# Nanobody design against a DUF1828 domain-containing protein

The site on this DUF1828 domain-containing protein, from a Planctomycetaceae bacterium, mixes acidic side chains with valines, isoleucines and tyrosines across several strands and loops. A binder has to cover the greasy patches while accommodating the charges between them. All structures and outcomes here are computed predictions, plausible but untested by experiment.

Target: MAVASNPDQIREQWRARLTDLIGQIQNWANNLGWATRQIDVSVDDSELGRYSLPALLIQEGGIRILVEPVTHSAPGADGVVDLYLMPGYDDIASLYSIEGDWKLHYMFPGTSAVATIRDAESKSLTCDSLREVLDEMKKNAV

Starting nanobody: QVQLQESGGGLVQAGGSLRLSCAASGSTDFIESMGWYRQAPGKQREFVAISRILGTYYAGSVKGRFTISRDNAKNTVYLQMNSLEPEDTAVYYCNVIVQVSRYWGQGTQVTVSA

Computed backbone of the complex, before any changes:
């Protein structure tokens, strides 16, 4: 018998990982001088149904950056979260969960494009790597 | 590598409609987002609309007039532009994110005459 997925477990585990990640980013961003506000987003997933996930708004002046869940499963990763400069573009940094670690990918000046997550230049997510992304996005927002 | 083919631009009178298309081919195993940006002469490129896995977003200046849609089987994104105004005149660029890589189209000209 093909065992039916346990959607409740997948949803709760994904939400829990996002809650931890969002809280950590919020704490770091606040310490870096950014205002933050946690928000709930409603998602309608074809495999998991409708449910709520946390997101985070990071703000300084007129600059708004949204931390938004993308998917709980992607090729080579068991979770994807984006940070992007609002409204809906300008710059995007991606966080990929690989083997229990959040890897930060961002196209800093001089970064080469690659075809896969495993080949991508990345940094572990830390307060300092978050600061670098926020600083660059702030410059690009002008 | 990913290749983008844009089409559907042209000249139209104010109040008219156009539909842009952008088809992605090549290494497209996981397309995270597909979107549209535009650049008018002498201005910075600006966001128009983006289709992400969990939602769509629009620039305020086009909301209600433009609709983005996506055909995942064809790896193609569309921009339906209704009620066009002269201020919509620009080169429209497709942007596609495949995992960690960003790709830009060559652009298609949209000209809206008064």
């Amino acid at each position: 018998m093909a065992v039916a997925s346990n959607p409740d477990q997948i949803r709760e585990q994904w939400r829990a990982r996002l809650t931890d990640l969002i809280g950590q980013i919020q704490n770091w961003a606040n310490n870096l001088g950014w205002a933050t506000r946690q928000i709930d987003v409603s998602v309608d997933d074809s495999e998991l149904g409708r449910y709520s996930l946390p997101a985070l708004l990071i703000q300084e002046g007129g600059i708004r950056i949204l931390v938004e869940p993308v998917t709980h499963s992607a090729p080579g990763a068991d979770g994807v979260v984006d940070l992007y400069l609002m409204p809906g573009y300008d710059d995007i940094a991606s966080l990929y969960s690989i083997e229990g670690d959040w890897k930060l990918h961002y196209m800093f000046p001089g970064t080469s494009a690659v075809a896969t997550i495993r080949d991508a230049e990345s940094k572990s997510l830390t307060c300092d790597s978050l600061r670098e992304v926020l600083d660059e996005m702030k410059k690009n927002a002008v | 590598q990913v290749q983008l083919q844009e089409s559907g631009g042209g000249l139209v009178q104010a109040g008219g409609s156009l539909r842009l298309s952008c088809a992605a081919s090549g290494s497209t195993d996981f397309i995270e987002s597909m979107g549209w940006y535009r650049q008018a002469p002498g201005k910075q490129r600006e966001f128009v609309a983006i289709s992400r896995i969990l939602g769509t977003y629009y620039a305020g200046s086009v909301k209600g007039r433009f609709t983005i849609s996506r055909d995942n089987a064809k790896n193609t994104v569309y921009l339906q532009m209704n009620s066009l105004e002269p201020e919509d005149t620009a080169v429209y660029y497709c942007n596609v994110i495949v995992q960690v890589s960003r790709y830009w189209g060559q652009g298609t000209q949209v000209t809206v005459s008064a």

Numbering runs sequentially along each chain, without an antibody scheme. Edits are always to the binder, and each variant is compared with the working design, the best so far.

Variant 1. Arg52 to His in CDR2, with Arg102 to Leu in CDR3, is predicted to bind far worse. Arg52 forms salt bridges with target Glu68 and Asp82 and lies against Tyr84, whereas Arg102 only grazes the target. The variant has no reliable placement, plausibly because histidine is too short and too weakly basic to serve those acids.

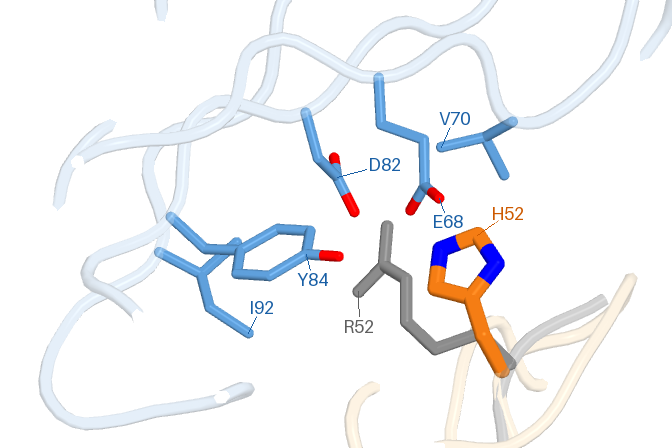
Arg52 to His, overlaid on the earlier pose near target Glu68 and Asp82, with the old side chain gray, the new one orange and target residues blue. The close-ups each come from a single predicted structure, whose polar contacts are dashed; the discussion ignores those that don't recur across predictions.

Variant 2. Glu32 to Leu in CDR1, with Arg52 to Gly, also gives far worse predicted binding. Glu32 touches target Val70 but sits close to the like charge of Asp82. Leucine removes that repulsion, yet glycine gives up both salt bridges, and no dependable pose emerges.

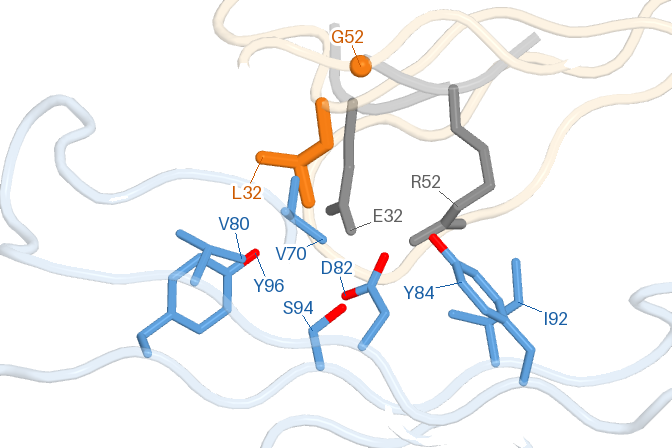
Glu32 to Leu and Arg52 to Gly, near target Val70, Asp82 and Tyr84.

Variant 3. With Ile53 to Val in CDR2 and Tyr103 to Arg in CDR3, predicted binding is about the same. Valine keeps isoleucine's contact with target Val70. Position 103 stays peripheral, brushing target Ala115 instead of Val114. The working design is unchanged.

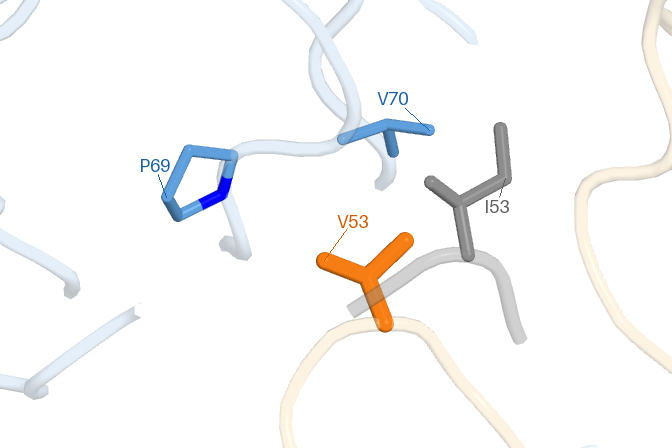
Ile53 to Val, beside target Pro69 and Val70.

Variant 4. Arg52 to Glu, with Tyr103 to Arg, is predicted to bind far worse. The model cannot settle on a complex. Since Arg103 was tolerated in variant 3, the likely cause is Glu52, which brings a negative charge to target Glu68 and Asp82.

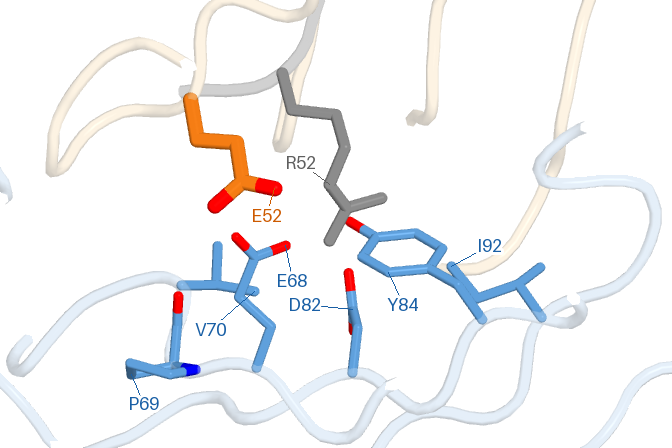
Arg52 to Glu, near target Glu68, Asp82 and Tyr84.

Variant 5. Pairing Arg52 to Tyr with Ile53 to Val makes predicted binding far worse. The pose is again uncertain. Val53 was tolerated earlier, which suggests that aromatic bulk at 52 cannot replace a positive charge facing the target's acids.

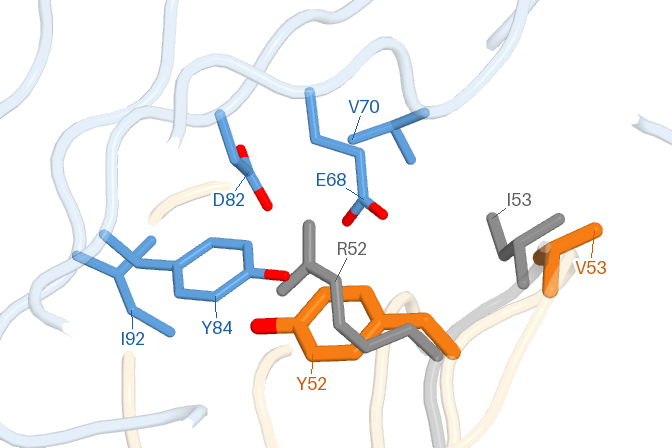
Arg52 to Tyr and Ile53 to Val, overlaid on the earlier pose near target Glu68, Val70 and Asp82.

Variant 6. Glu32 to Leu, with Ser101 to Glu in CDR3, is predicted to bind worse. Ser101 hydrogen-bonds to the backbone of target Val114, a bond the longer, charged glutamate may not keep. Leucine offers target Asp82 no polar partner. Without a trustworthy pose, either edit could be responsible.

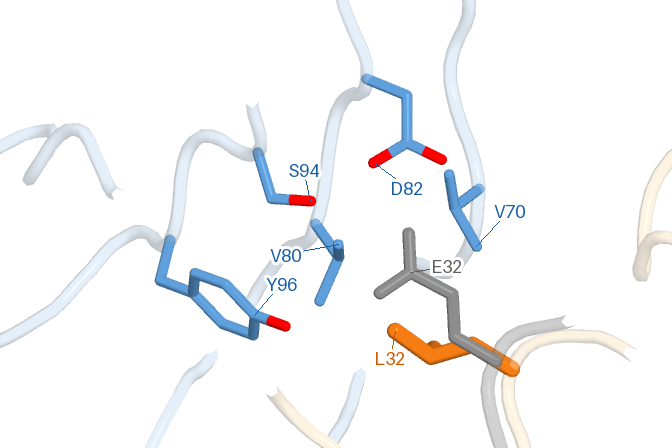
Glu32 to Leu, near target Val70, Asp82 and Tyr96.

Variant 7. Arg52 to Lys and Gly55 to Arg, both in CDR2, yield a nanobody predicted to bind better. Lys52 keeps the salt bridge to target Asp82 and the contact with Tyr84. Where glycine had no steady contact, Arg55 takes over the bridge to target Glu68, lies along Val41 and Val43, and hydrogen-bonds to the Ser42 backbone. Each acid now has its own partner, which may explain the gain. Both edits enter the working design.

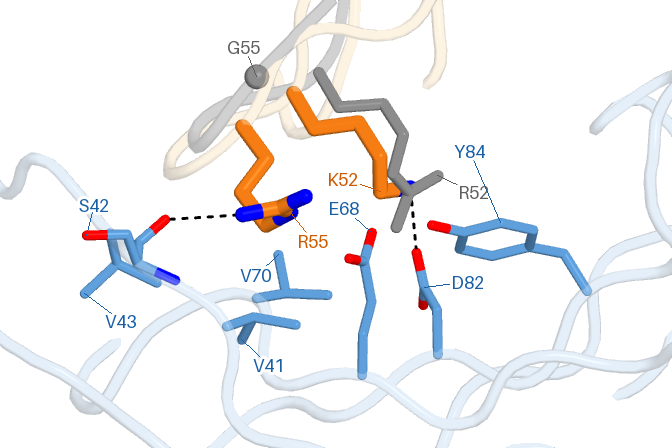
Arg52 to Lys and Gly55 to Arg, with target Val41, Ser42, Val43, Glu68 and Asp82.

Variant 8. Predicted binding is far worse with Ile53 to Ser and Leu54 to Ile in CDR2. Ser53 trades nonpolar contact with target Thr71 for a hydrogen bond to the Val70 backbone. Ile54 keeps target Val43 and Val70 but touches Pro69 instead of Asp45. Binder Val100 also loses target Ile117. Poorer nonpolar fit may contribute, though these shifts hardly explain so large a drop.

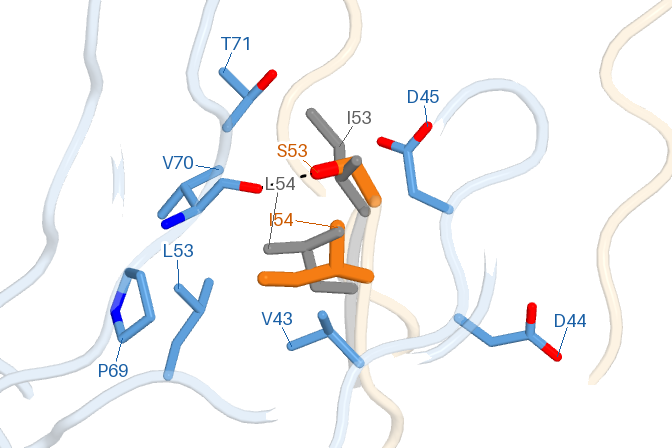
Ile53 to Ser and Leu54 to Ile, among target Val43, Asp45, Val70 and Thr71.

Variant 9. Leu54 to His, together with Arg55 to Ile, is predicted to bind worse. His54 gains hydrogen bonds to target Asp45 and the Asp44 backbone but leaves Val70. Ile55 still covers target Val41 and Val43, yet cannot bond to Ser42 or pair with the charge of Glu68. Binder Lys52 loses its bridge to target Asp82 too, so the new bonds probably fail to repay the lost charge pairs.

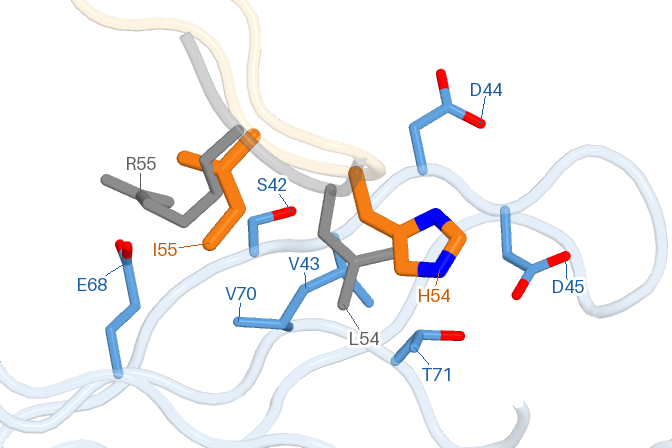
Leu54 to His and Arg55 to Ile, with target Val43, Asp44, Asp45 and Glu68.

Variant 10. Phe30 to Glu in CDR1, plus Leu54 to Lys, leaves predicted binding far worse. Phe30 rests on target Ala74 and Pro75, and Leu54 on Val43, Asp45 and Val70. Both edits put charges on largely nonpolar surfaces, which may be why no convincing pose is found.

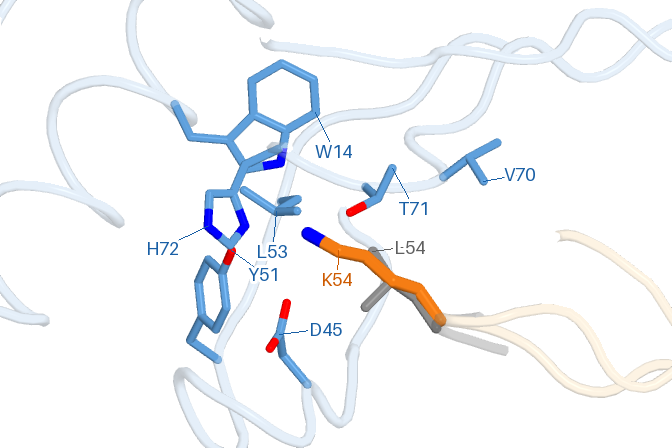
Leu54 to Lys, overlaid on the earlier pose near target Asp45, Leu53 and Val70.

Variant 11. The combination of Lys52 to Val and Ser101 to Asp is predicted to bind far worse. Valine cannot replace the bridge to target Asp82, and aspartate lacks serine's hydroxyl for bonding to the Val114 backbone. The placement is unreliable, as with every earlier variant lacking a positive charge at 52.

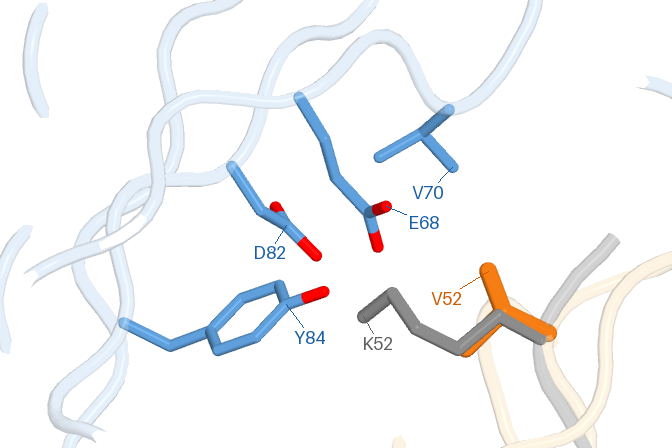
Lys52 to Val, overlaid on the earlier pose near target Glu68, Asp82 and Tyr84.

Variant 12. With Asp29 to Glu and Glu32 to Lys in CDR1, the nanobody is predicted to bind far better. Glu29 reaches target Pro75, where aspartate had no lasting contact. Glu32 had been hydrogen-bonded to target Tyr96 while close to Asp82. Lys32 instead forms a salt bridge with Asp82, bonds to Ser94 and touches Val70, as binder Lys52 gives up its own Asp82 bridge. Turning repulsion into attraction is the likeliest reason, although the edits are not separated. Both are carried forward.

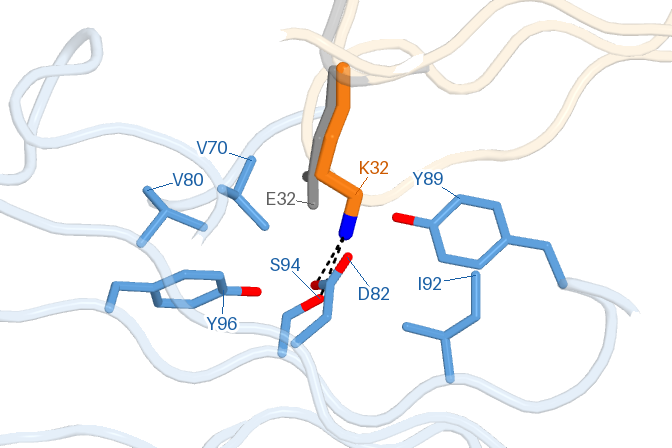
Glu32 to Lys, with target Val70, Asp82, Ser94 and Tyr96.

Variant 13. Leu54 to Arg, with Val100 to Leu in CDR3, is predicted to bind far worse. Arg54 keeps target Val43 and bonds to the Ser42 and Pro69 backbones, but loses leucine's contacts with Asp45 and Val70 and its backbone bond to Asp44. Leu100 adds target Val114 and Ile117 to valine's Tyr96 and His105. Binder Lys32 also leaves target Val70, and uncovering that valine may outweigh the added contacts.

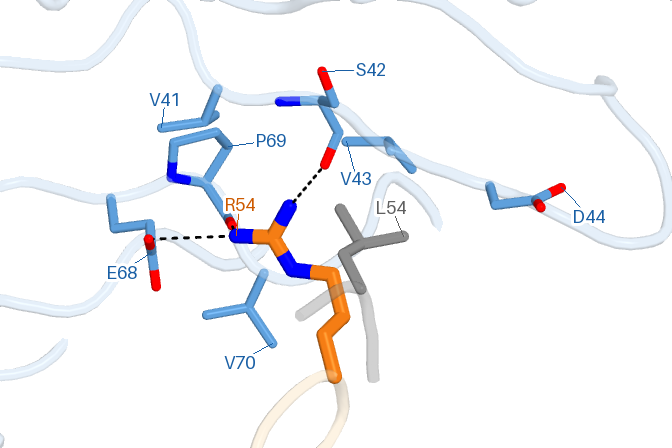
Leu54 to Arg, near target Ser42, Val43, Pro69 and Val70.

Variant 14. Thr28 to Ser in CDR1 and Tyr57 to Ala in CDR2 give better predicted binding. Neither residue at 28 holds a steady contact. Ala57 gives up tyrosine's hydrogen bond to target Glu68 and touches Tyr89, which also gains contact with binder Phe47 and a hydrogen bond from Lys52. The smaller side chain may let this target loop settle against the nanobody. The working design takes both edits.

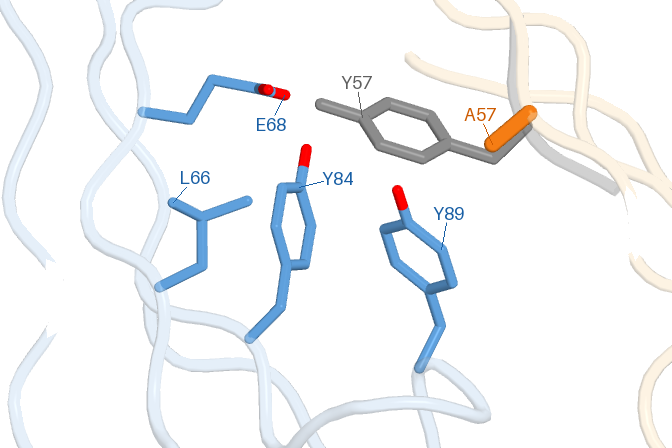
Tyr57 to Ala, near target Glu68, Tyr84 and Tyr89.

Variant 15. Ser101 to Met and Tyr103 to Phe leave predicted binding essentially unchanged. Met101 swaps the hydrogen bond to target Val114 for nonpolar contact with Met107, apparently an even trade. Phe103 loses only glancing contacts with target Val114 and Ala115. Neither edit is kept.

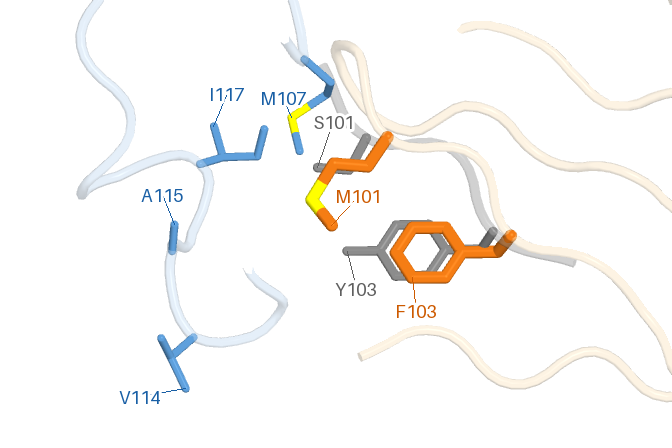
Ser101 to Met and Tyr103 to Phe, near target Met107, Val114 and Ala115.

Variant 16. Phe30 to Pro, with Val100 to Leu, is predicted to bind far worse. Phe30 covers target Ala74, Pro75 and Tyr96, while proline merely brushes Pro75. Leu100 keeps target His105 and adds Tyr106 and Met107, but binder Gln99 loses its bond to the target's Ile117 backbone. The missing ring, crowding by leucine, or both could be the cause.

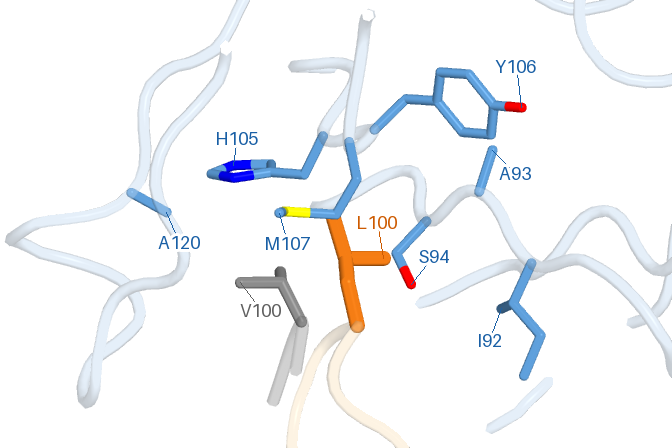
Val100 to Leu, beside target His105, Tyr106 and Met107.

The best design overall is variant 14, predicted to bind far better than the start and with a confidently modelled interface. It carries Thr28 to Ser, Asp29 to Glu, Glu32 to Lys, Arg52 to Lys, Gly55 to Arg and Tyr57 to Ala.

Final nanobody: QVQLQESGGGLVQAGGSLRLSCAASGSSEFIKSMGWYRQAPGKQREFVAISKILRTAYAGSVKGRFTISRDNAKNTVYLQMNSLEPEDTAVYYCNVIVQVSRYWGQGTQVTVSA

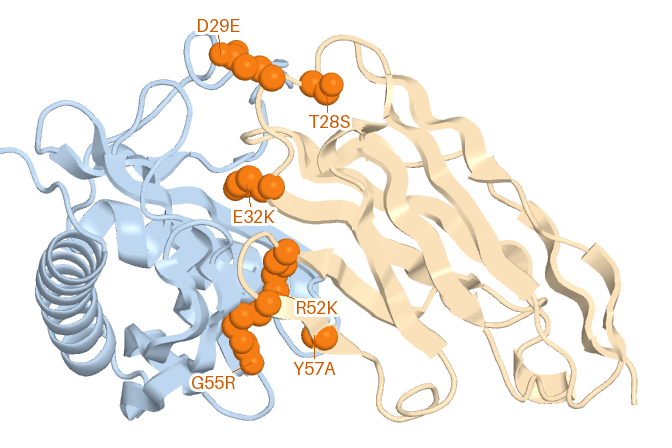
The final complex, with the target pale blue, the binder pale orange and side chains that differ from the start as orange spheres.

The predictions favor long, positive side chains facing the target's acids: binder Lys32 at Asp82, and Lys52 and Arg55 at Glu68. Around them, they favor nonpolar cover from binder Phe30 on target Ala74 and Pro75, Ile or Val at 53 near target Val70 and Thr71, Leu54 between target Val43 and Val70, and Val100 on target His105. A small residue at 57 appears to suit target Tyr89, while 103 tolerates change and 101 accepts Ser or Met.

The predictions argue against an acid at 32 or 101, losing the positive charge at 52, replacing Phe30 or Leu54, and enlarging Val100. Because the edits came in pairs, these preferences are inferences, best supported at position 52.